Engineer: The target is UPF0102 protein DMB42_05590 from Actinomycetes, with this sequence: MAPKDELGKQGEDLAAIYLEAKGMTILERNWRCRRGEIDIIAVDGQILVVVEVKTRSSRSHGTALESVNRAKLARLRMLAAKWLSAQSRSFGAVRIDVIALERFAGNFALRHIRGAI

The starting nanobody, numbered sequentially like the target, is: QVQLQESGGGLVQPGGSLRLSCAASGFKLYDHISNWVRQAPEKGLEWVSAIEEEDSDIYYKDSVKGRFTVSRDNAKNTLYLQMNSLKPEDAAQYYCAKFEEEDGWVIIYRGQGTQVTVSS

Here is the predicted structure of the unmutated complex.
Amino acid sequence: MAPKDELGKQGEDLAAIYLEAKGMTILERNWRCRRGEIDIIAVDGQILVVVEVKTRSSRSHGTALESVNRAKLARLRMLAAKWLSAQSRSFGAVRIDVIALERFAGNFALRHIRGAI
Amino acid sequence: QVQLQESGGGLVQPGGSLRLSCAASGFKLYDHISNWVRQAPEKGLEWVSAIEEEDSDIYYKDSVKGRFTVSRDNAKNTLYLQMNSLKPEDAAQYYCAKFEEEDGWVIIYRGQGTQVTVSS
Repeated sequence: MAPKDELGKQGEDLAAIYLEAKGMTILERNWRCRRGEIDIIAVDGQILVVVEVKTRSSRSHGTALESVNRAKLARLRMLAAKWLSAQSRSFGAVRIDVIALERFAGNFALRHIRGAI
Repeated sequence: QVQLQESGGGLVQPGGSLRLSCAASGFKLYDHISNWVRQAPEKGLEWVSAIEEEDSDIYYKDSVKGRFTVSRDNAKNTLYLQMNSLKPEDAAQYYCAKFEEEDGWVIIYRGQGTQVTVSS
């Protein structure tokens, strides 16, 4: 397995574990349609939470996580709407979150940004 | 220094029971979210259960509800996982994991794991 694919898989696993440990339920992992993909779809009570997972292997840091790409956010909103159109269940709200992970002394450090706009 | 040490794994027949322990040192389990996670050979890491800080809430993965019980002995600083009605799909390396939250960051620590094997 390529090192990049292994790191990304570890990061997504840890993101899902974190969300579940916070009491959320994971509905989808790596959901795809013709228009793109969503890393994680979860529910937090009545809120549908679409999660973008970013994993870093280097010392890059700073505000890049807070400066989420505007085009990506718009894409995630469109993808969320497509996923919702196929569901019989309704949700009280939709939220987009970002989980960033990076290596820290043999472990992972995780930042959860709730409600990325 | 944060350390987590899992024990209690072994070989059990389907339907059997095991009790896993996780001894923690360098921090108090009561102050943090404590987790059991597992990894089967052909699968990634999978969350099993959590007990929140200060014994507030307990969560389980749907596939283990009613069969597994997590508990924490704060005096012994030890996390437990009682596993009943074990199935072959429960066979995995089991880890305890601690989330250390600081200023919007979470550092994820885990131990070396303990092996659970379920075979007839």

Analyst: All structures and binding effects here are computed, and none has been tested by experiment.

Engineer: The first mutant is Y109→K, in the binder's CDR3, where the tyrosine rests against target N107. What happens?

Analyst: Computed binding goes down. The lysine finds no lasting partner, and binder I107 loses contact with target F104. The flat ring probably supports this patch better than a flexible, charged chain.

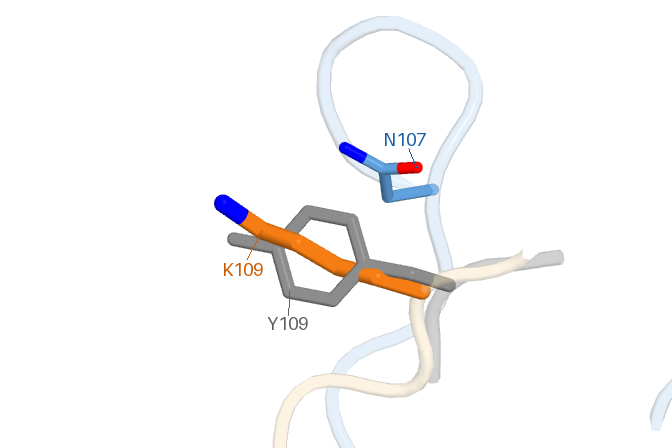
Y109→K beside target N107, with the old side chain gray, the new one orange and target residues blue. These views use one predicted model apiece and draw its polar contacts as dashes; the description keeps to bonds found in a majority of the models.

Engineer: What about E101→Q + W105→I in CDR3? The glutamate forms a salt bridge with target K22, and the tryptophan covers target E102, A109, L110 and R111.

Analyst: The pair is computed to be unfavorable. Glutamine only grazes K22, and isoleucine keeps just R111. Either the lost charge pairing or the smaller packing surface could be responsible.

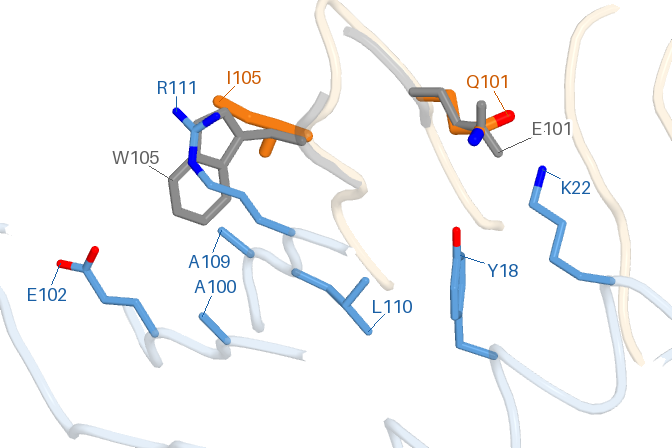
E101→Q + W105→I, with target K22, E102, A109, L110 and R111.

Engineer: A50→V + W105→Y gives that tryptophan position a different ring and enlarges a CDR2 alanine lying against target A21.

Analyst: Computed binding goes down sharply, and no reliable bound arrangement emerges. Valine may crowd the target helix, or tyrosine may cover too little of the strands, but their effects cannot be separated.

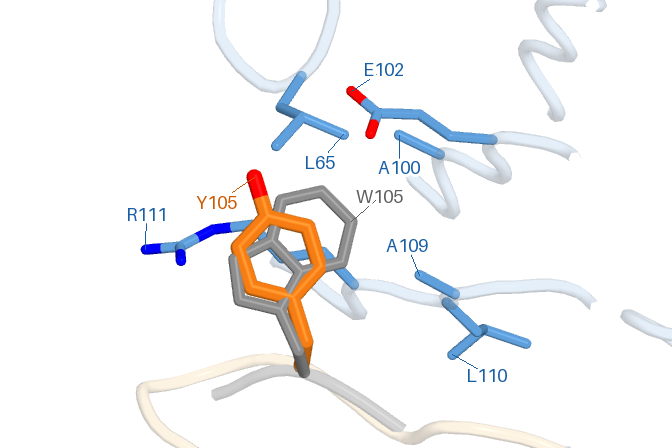
W105→Y, with target E102, A109, L110 and R111.

Engineer: Next is V106→W + I108→T in CDR3. The valine touches target L110 and pairs with its backbone. The isoleucine touches target L14 and pairs with the backbone of target F108.

Analyst: This is computed to be strongly unfavorable, leaving the binder's placement uncertain. A bulky ring might disrupt the strand pairing, while threonine offers L14 less hydrophobic surface.

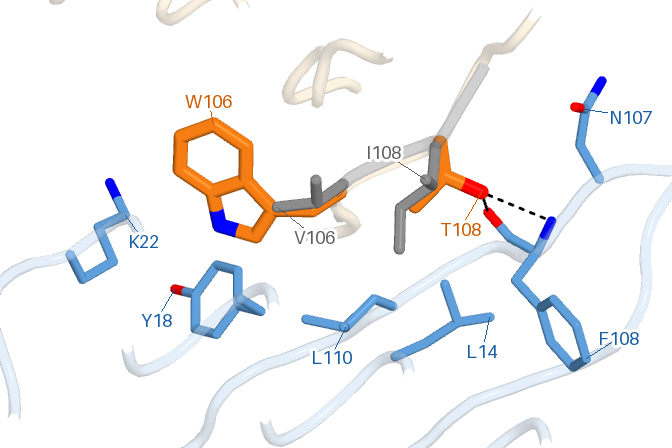
V106→W + I108→T, with target L14, Y18, F108 and L110.

Engineer: And N35→L + G104→K? The CDR1 asparagine just brushes target A21, as the CDR3 glycine does target L110 and R111.

Analyst: Computed binding goes far down, with no dependable complex to inspect. Light contact need not mean spare room: leucine might fit poorly, or the loop might need glycine's flexibility.

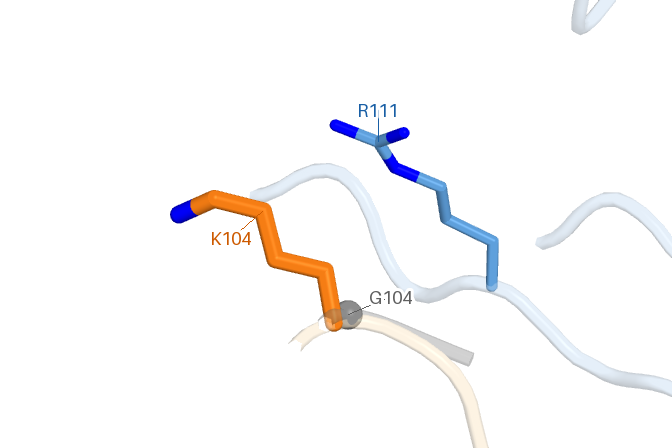
G104→K beside target R111.

Engineer: E101→A + I108→L replaces the binder's salt-bridge partner for target K22 and reshapes the side chain against target L14. How does it compare?

Analyst: Computed binding is about level, so the starting design stays. Alanine loses the bridge, suggesting it is dispensable. Leucine retains L14, but its backbone hydrogen bond goes to target N107 instead of F108. In the binder framework, V37 loses target I17 and L45 loses its hydrogen bond to target D13.

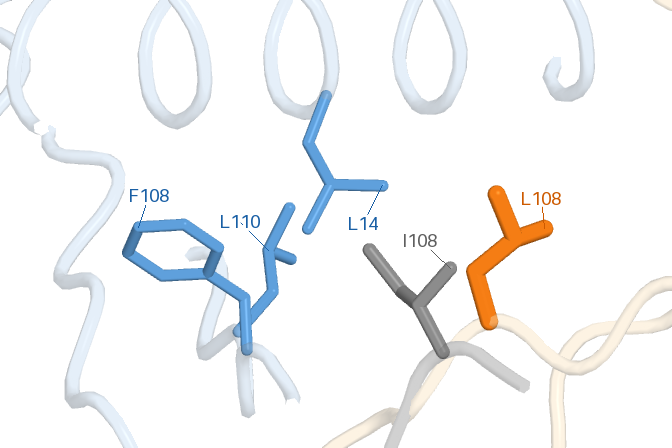
I108→L, with target L14, F108 and L110.

Engineer: What does V106→L + I107→L do? These CDR3 residues sit against target L110 and F104, respectively.

Analyst: It is computed to be highly unfavorable, and the binder has no convincing placement. Valine and isoleucine branch next to the backbone, which favors extended strands, so two leucines may weaken the pairing despite remaining hydrophobic.

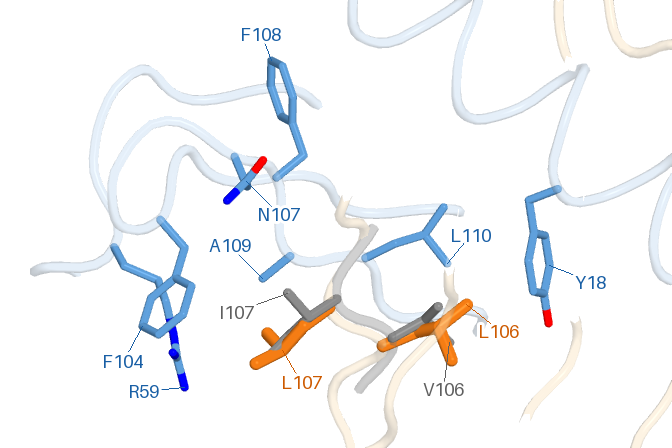
V106→L + I107→L, with target Y18, F104 and L110.

Engineer: In CDR2, Y59→N replaces a ring that leans on target G23.

Analyst: Computed binding hardly moves, and the mutation is not kept. Asparagine makes no persistent contact, so the ring's packing seems to contribute little.

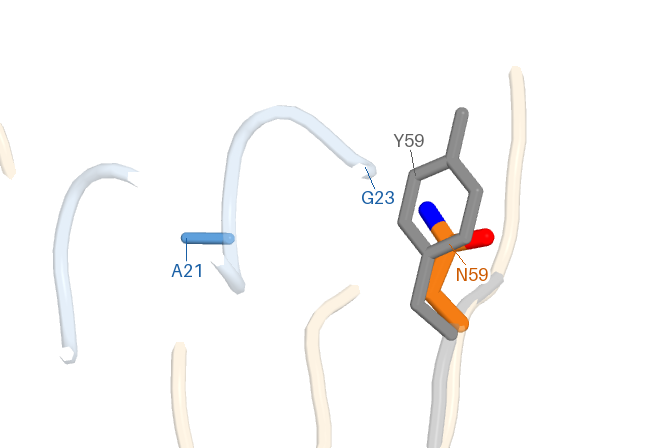
Y59→N, with target A21 and G23.

Engineer: How about N35→M + Y59→F, changing the binder residues beside target A21 and G23?

Analyst: Computed binding goes down steeply, and the contacts cannot be read reliably. Since binder position 59 tolerates losing its ring altogether, methionine is the likelier cause, though this pair does not isolate it.

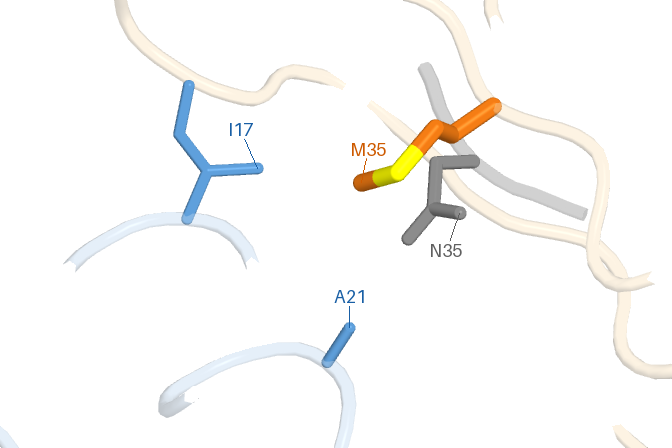
N35→M, with target I17 and A21.

Engineer: Y59→Q alone swaps the ring on target G23 for a longer amide than asparagine.

Analyst: That is computed to be roughly neutral and is not carried forward. Glutamine has no stable partner, and binder I107 loses target F104. Neither lost contact appears essential.

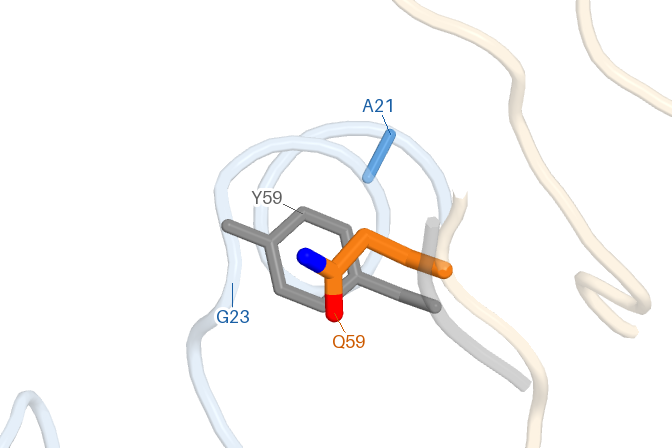
Y59→Q, with target A21 and G23.

Engineer: Next comes I33→M + I107→N. The CDR1 isoleucine contacts target K22, and the CDR3 one contacts target F104.

Analyst: Computed binding goes up, making this the best design so far. Methionine settles against target A21, the asparagine skims target F108 and A109, and binder L45 gains packing against target D13. A better fit along the helix is plausible, but neither mutation can take sole credit.

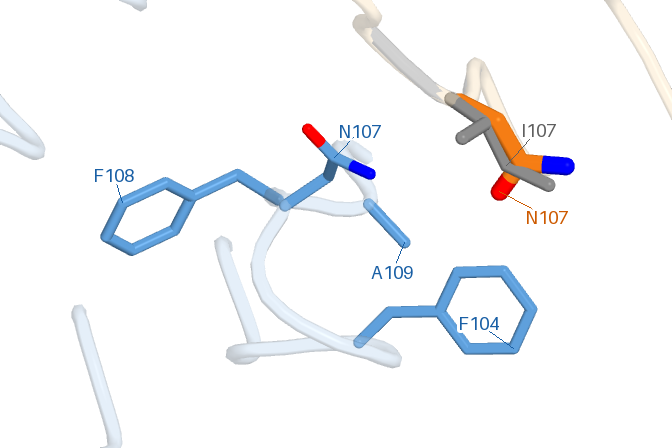
Binder I107→N, with target F104, N107, F108 and A109.

Engineer: On that background, what about H32→G + D103→G, in CDR1 and CDR3? Neither original residue consistently touches the target.

Analyst: The pair is computed to be favorable, and both are kept. Binder G32 still has no steady contact, and G103 only brushes target R111. The contacts do not explain the gain, though glycine may let the loops bend more comfortably.

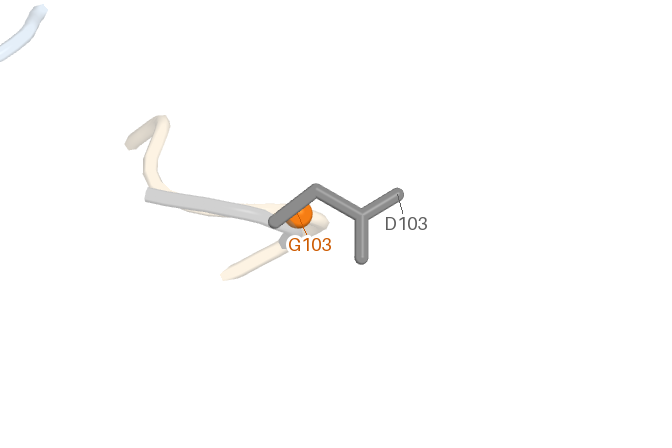
D103→G, with no target residue close enough to draw.

Engineer: V106→T replaces a methyl group with a hydroxyl where the CDR3 backbone pairs with target L110.

Analyst: Computed binding goes up, so threonine joins the best design so far. It preserves the backbone hydrogen bond and adds packing against target Y18. Its branching probably maintains the strand, while its hydroxyl may suit the partly polar surroundings of that tyrosine.

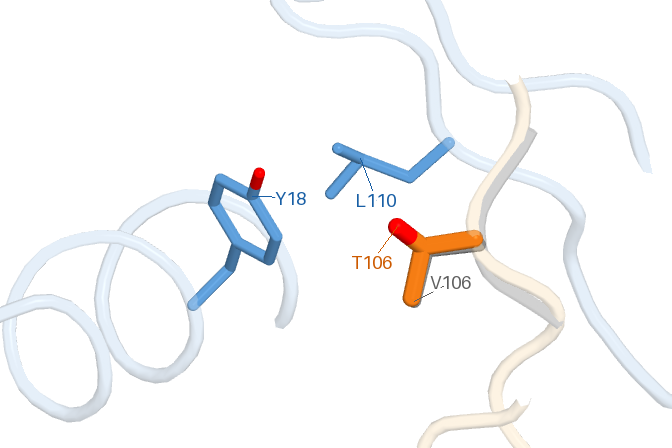
V106→T, with target Y18 and L110.

Engineer: Then T106→R + I108→N? Both original residues pair with the target backbone, with threonine also touching target Y18 and isoleucine now touching target L14 and L110.

Analyst: Computed binding goes down heavily, and no trustworthy complex forms in the prediction. Long, charged arginine and polar asparagine are probably poor matches for this largely hydrophobic patch.

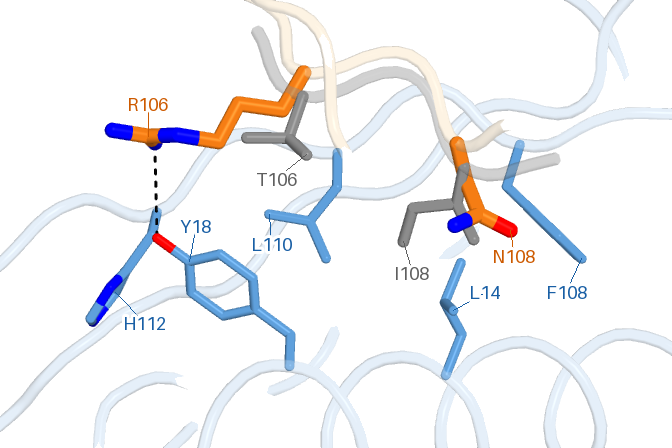
T106→R + I108→N, with target L14, Y18, F108 and L110.

Engineer: W105→F + I108→Y changes that same isoleucine and the tryptophan now spanning target A100, E102, A109, L110 and R111.

Analyst: This mutant is computed to be very unfavorable. Phenylalanine retains only R111, while tyrosine keeps target L14 and the backbone bond but loses L110. Contacts shift elsewhere too, with binder T106 leaving target Y18. Losing tryptophan's broad coverage probably matters, although tyrosine may share the blame.

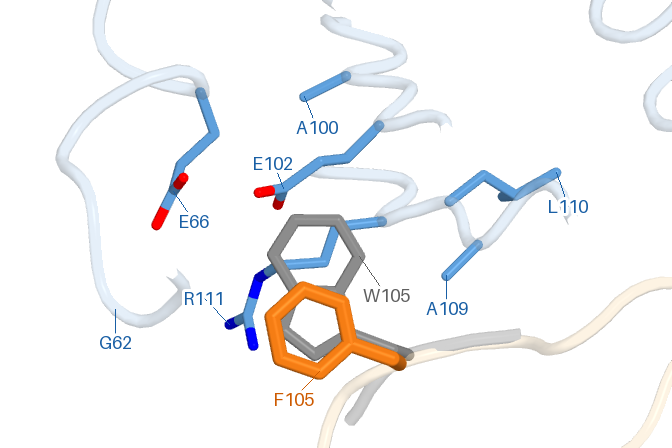
W105→F, with target A100, E102, A109, L110 and R111.

Engineer: What does N35→M do by itself, at the CDR1 position that grazes target A21?

Analyst: It sends computed binding far down. Methionine only skims target I17 and A21. Binder M33 loses A21, and framework W47 loses both I17 and its hydrogen bond to target E20. The longer side chain seems to disturb its neighbors' fit against the helix.

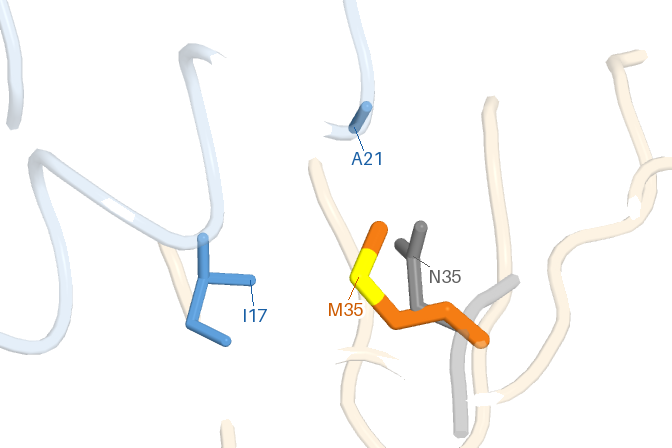
N35→M, with target I17 and A21.

Engineer: E101→Y + T106→V replaces a glutamate that now scarcely reaches target K22, and restores valine where threonine meets target Y18 and L110.

Analyst: Computed binding is essentially unchanged, so neither is adopted. Tyrosine hydrogen-bonds to K22, while valine keeps the backbone pairing but loses Y18. Given threonine's earlier advantage, a gain from tyrosine may be offsetting the reversal.

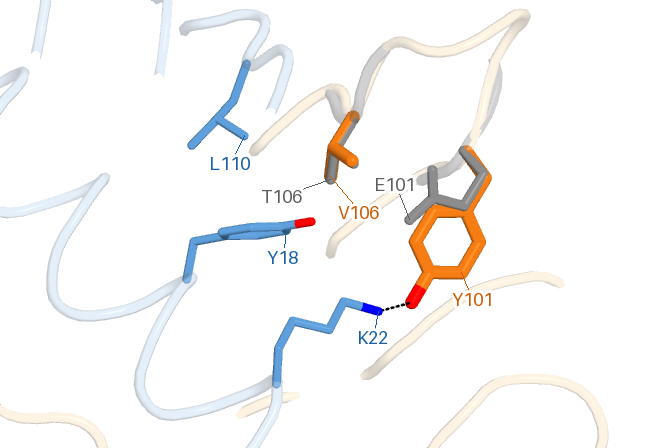
E101→Y + T106→V, with target Y18, K22 and L110.

Engineer: And G104→E + I108→L in CDR3? The glycine lightly touches target R111, and the isoleucine lies against target L14 and L110.

Analyst: Together they are computed to be unfavorable. Glutamate forms a salt bridge with R111, and leucine adds packing against target F108. However, binder T106 loses target Y18, and binder N107 and Y109 both lose target F104. The local gains may come at the expense of the whole loop's fit.

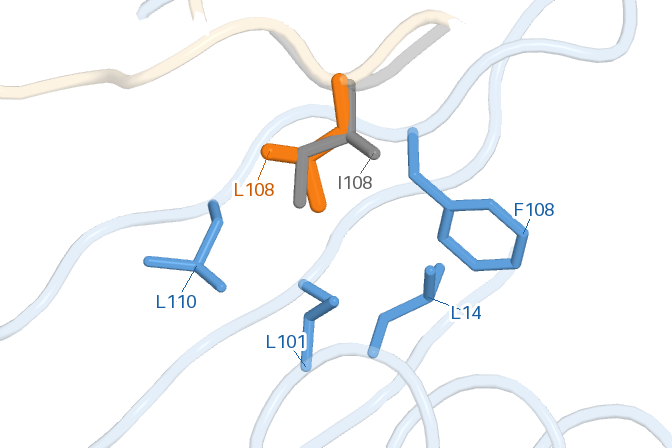
I108→L, with target L14, F108 and L110.

Engineer: S56→G removes a CDR2 side chain with no regular target contact. What follows?

Analyst: Computed binding stays about the same, and serine remains. Glycine makes no lasting contact either. Binder W47 loses its hydrogen bond to target E20, apparently at little cost.

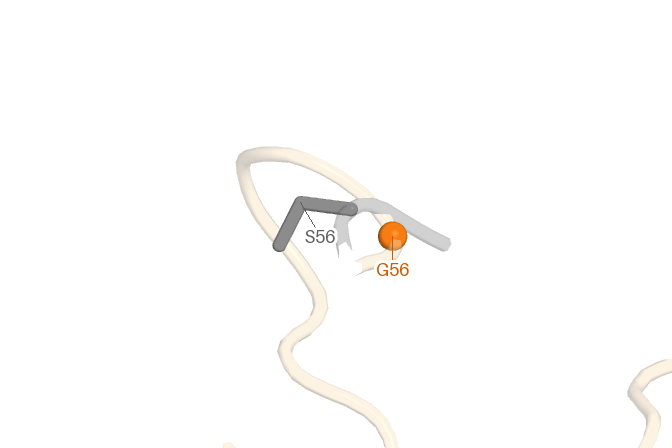
S56→G, with no target residue close enough to draw.

Engineer: Which design is best overall?

Analyst: The one carrying H32→G + I33→M + D103→G + V106→T + I107→N. Its computed binding is far above the start's, and its interface is confidently predicted. Its sequence is: QVQLQESGGGLVQPGGSLRLSCAASGFKLYDGMSNWVRQAPEKGLEWVSAIEEEDSDIYYKDSVKGRFTVSRDNAKNTLYLQMNSLKPEDAAQYYCAKFEEEGGWTNIYRGQGTQVTVSS

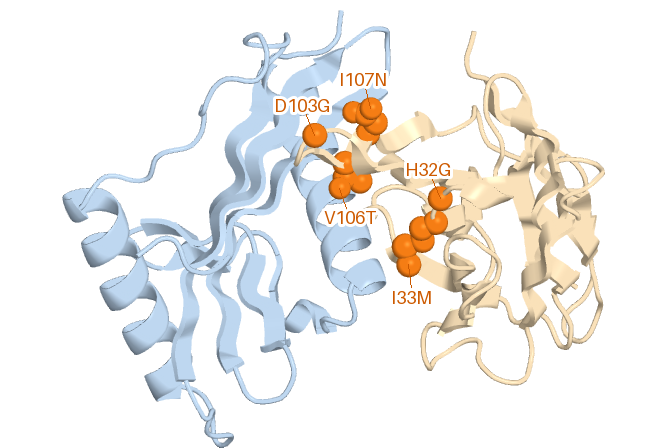
The final complex, with the target pale blue, the binder pale orange and side chains differing from the start as orange spheres.

Engineer: What does this target want from a binder?

Analyst: The predictions favor a CDR3 strand whose positions 106 and 108 pair with the backbone of target L110 and F108. That strand does best with small, branched threonine at 106 against target Y18, and hydrophobic isoleucine at 108 against target L14 and L110. Aromatics flank it: binder W105 spreads across the target strands, and Y109 meets target F104 and N107. The binder's own position 107 can be polar.

The predictions also favor hydrophobic packing along the target helix from D13 to A21, supplied by binder M33, V37, L45, W47 and F99, with binder K61 forming a salt bridge to target E20. Glycines at binder positions 32 and 103 are favored as a pair, while 56, 59 and 101 appear tolerant.

They argue against methionine at binder position 35. On the less direct evidence of paired mutations, they also discourage shrinking W105, replacing G104, adding bulk at 106 or making 108 polar.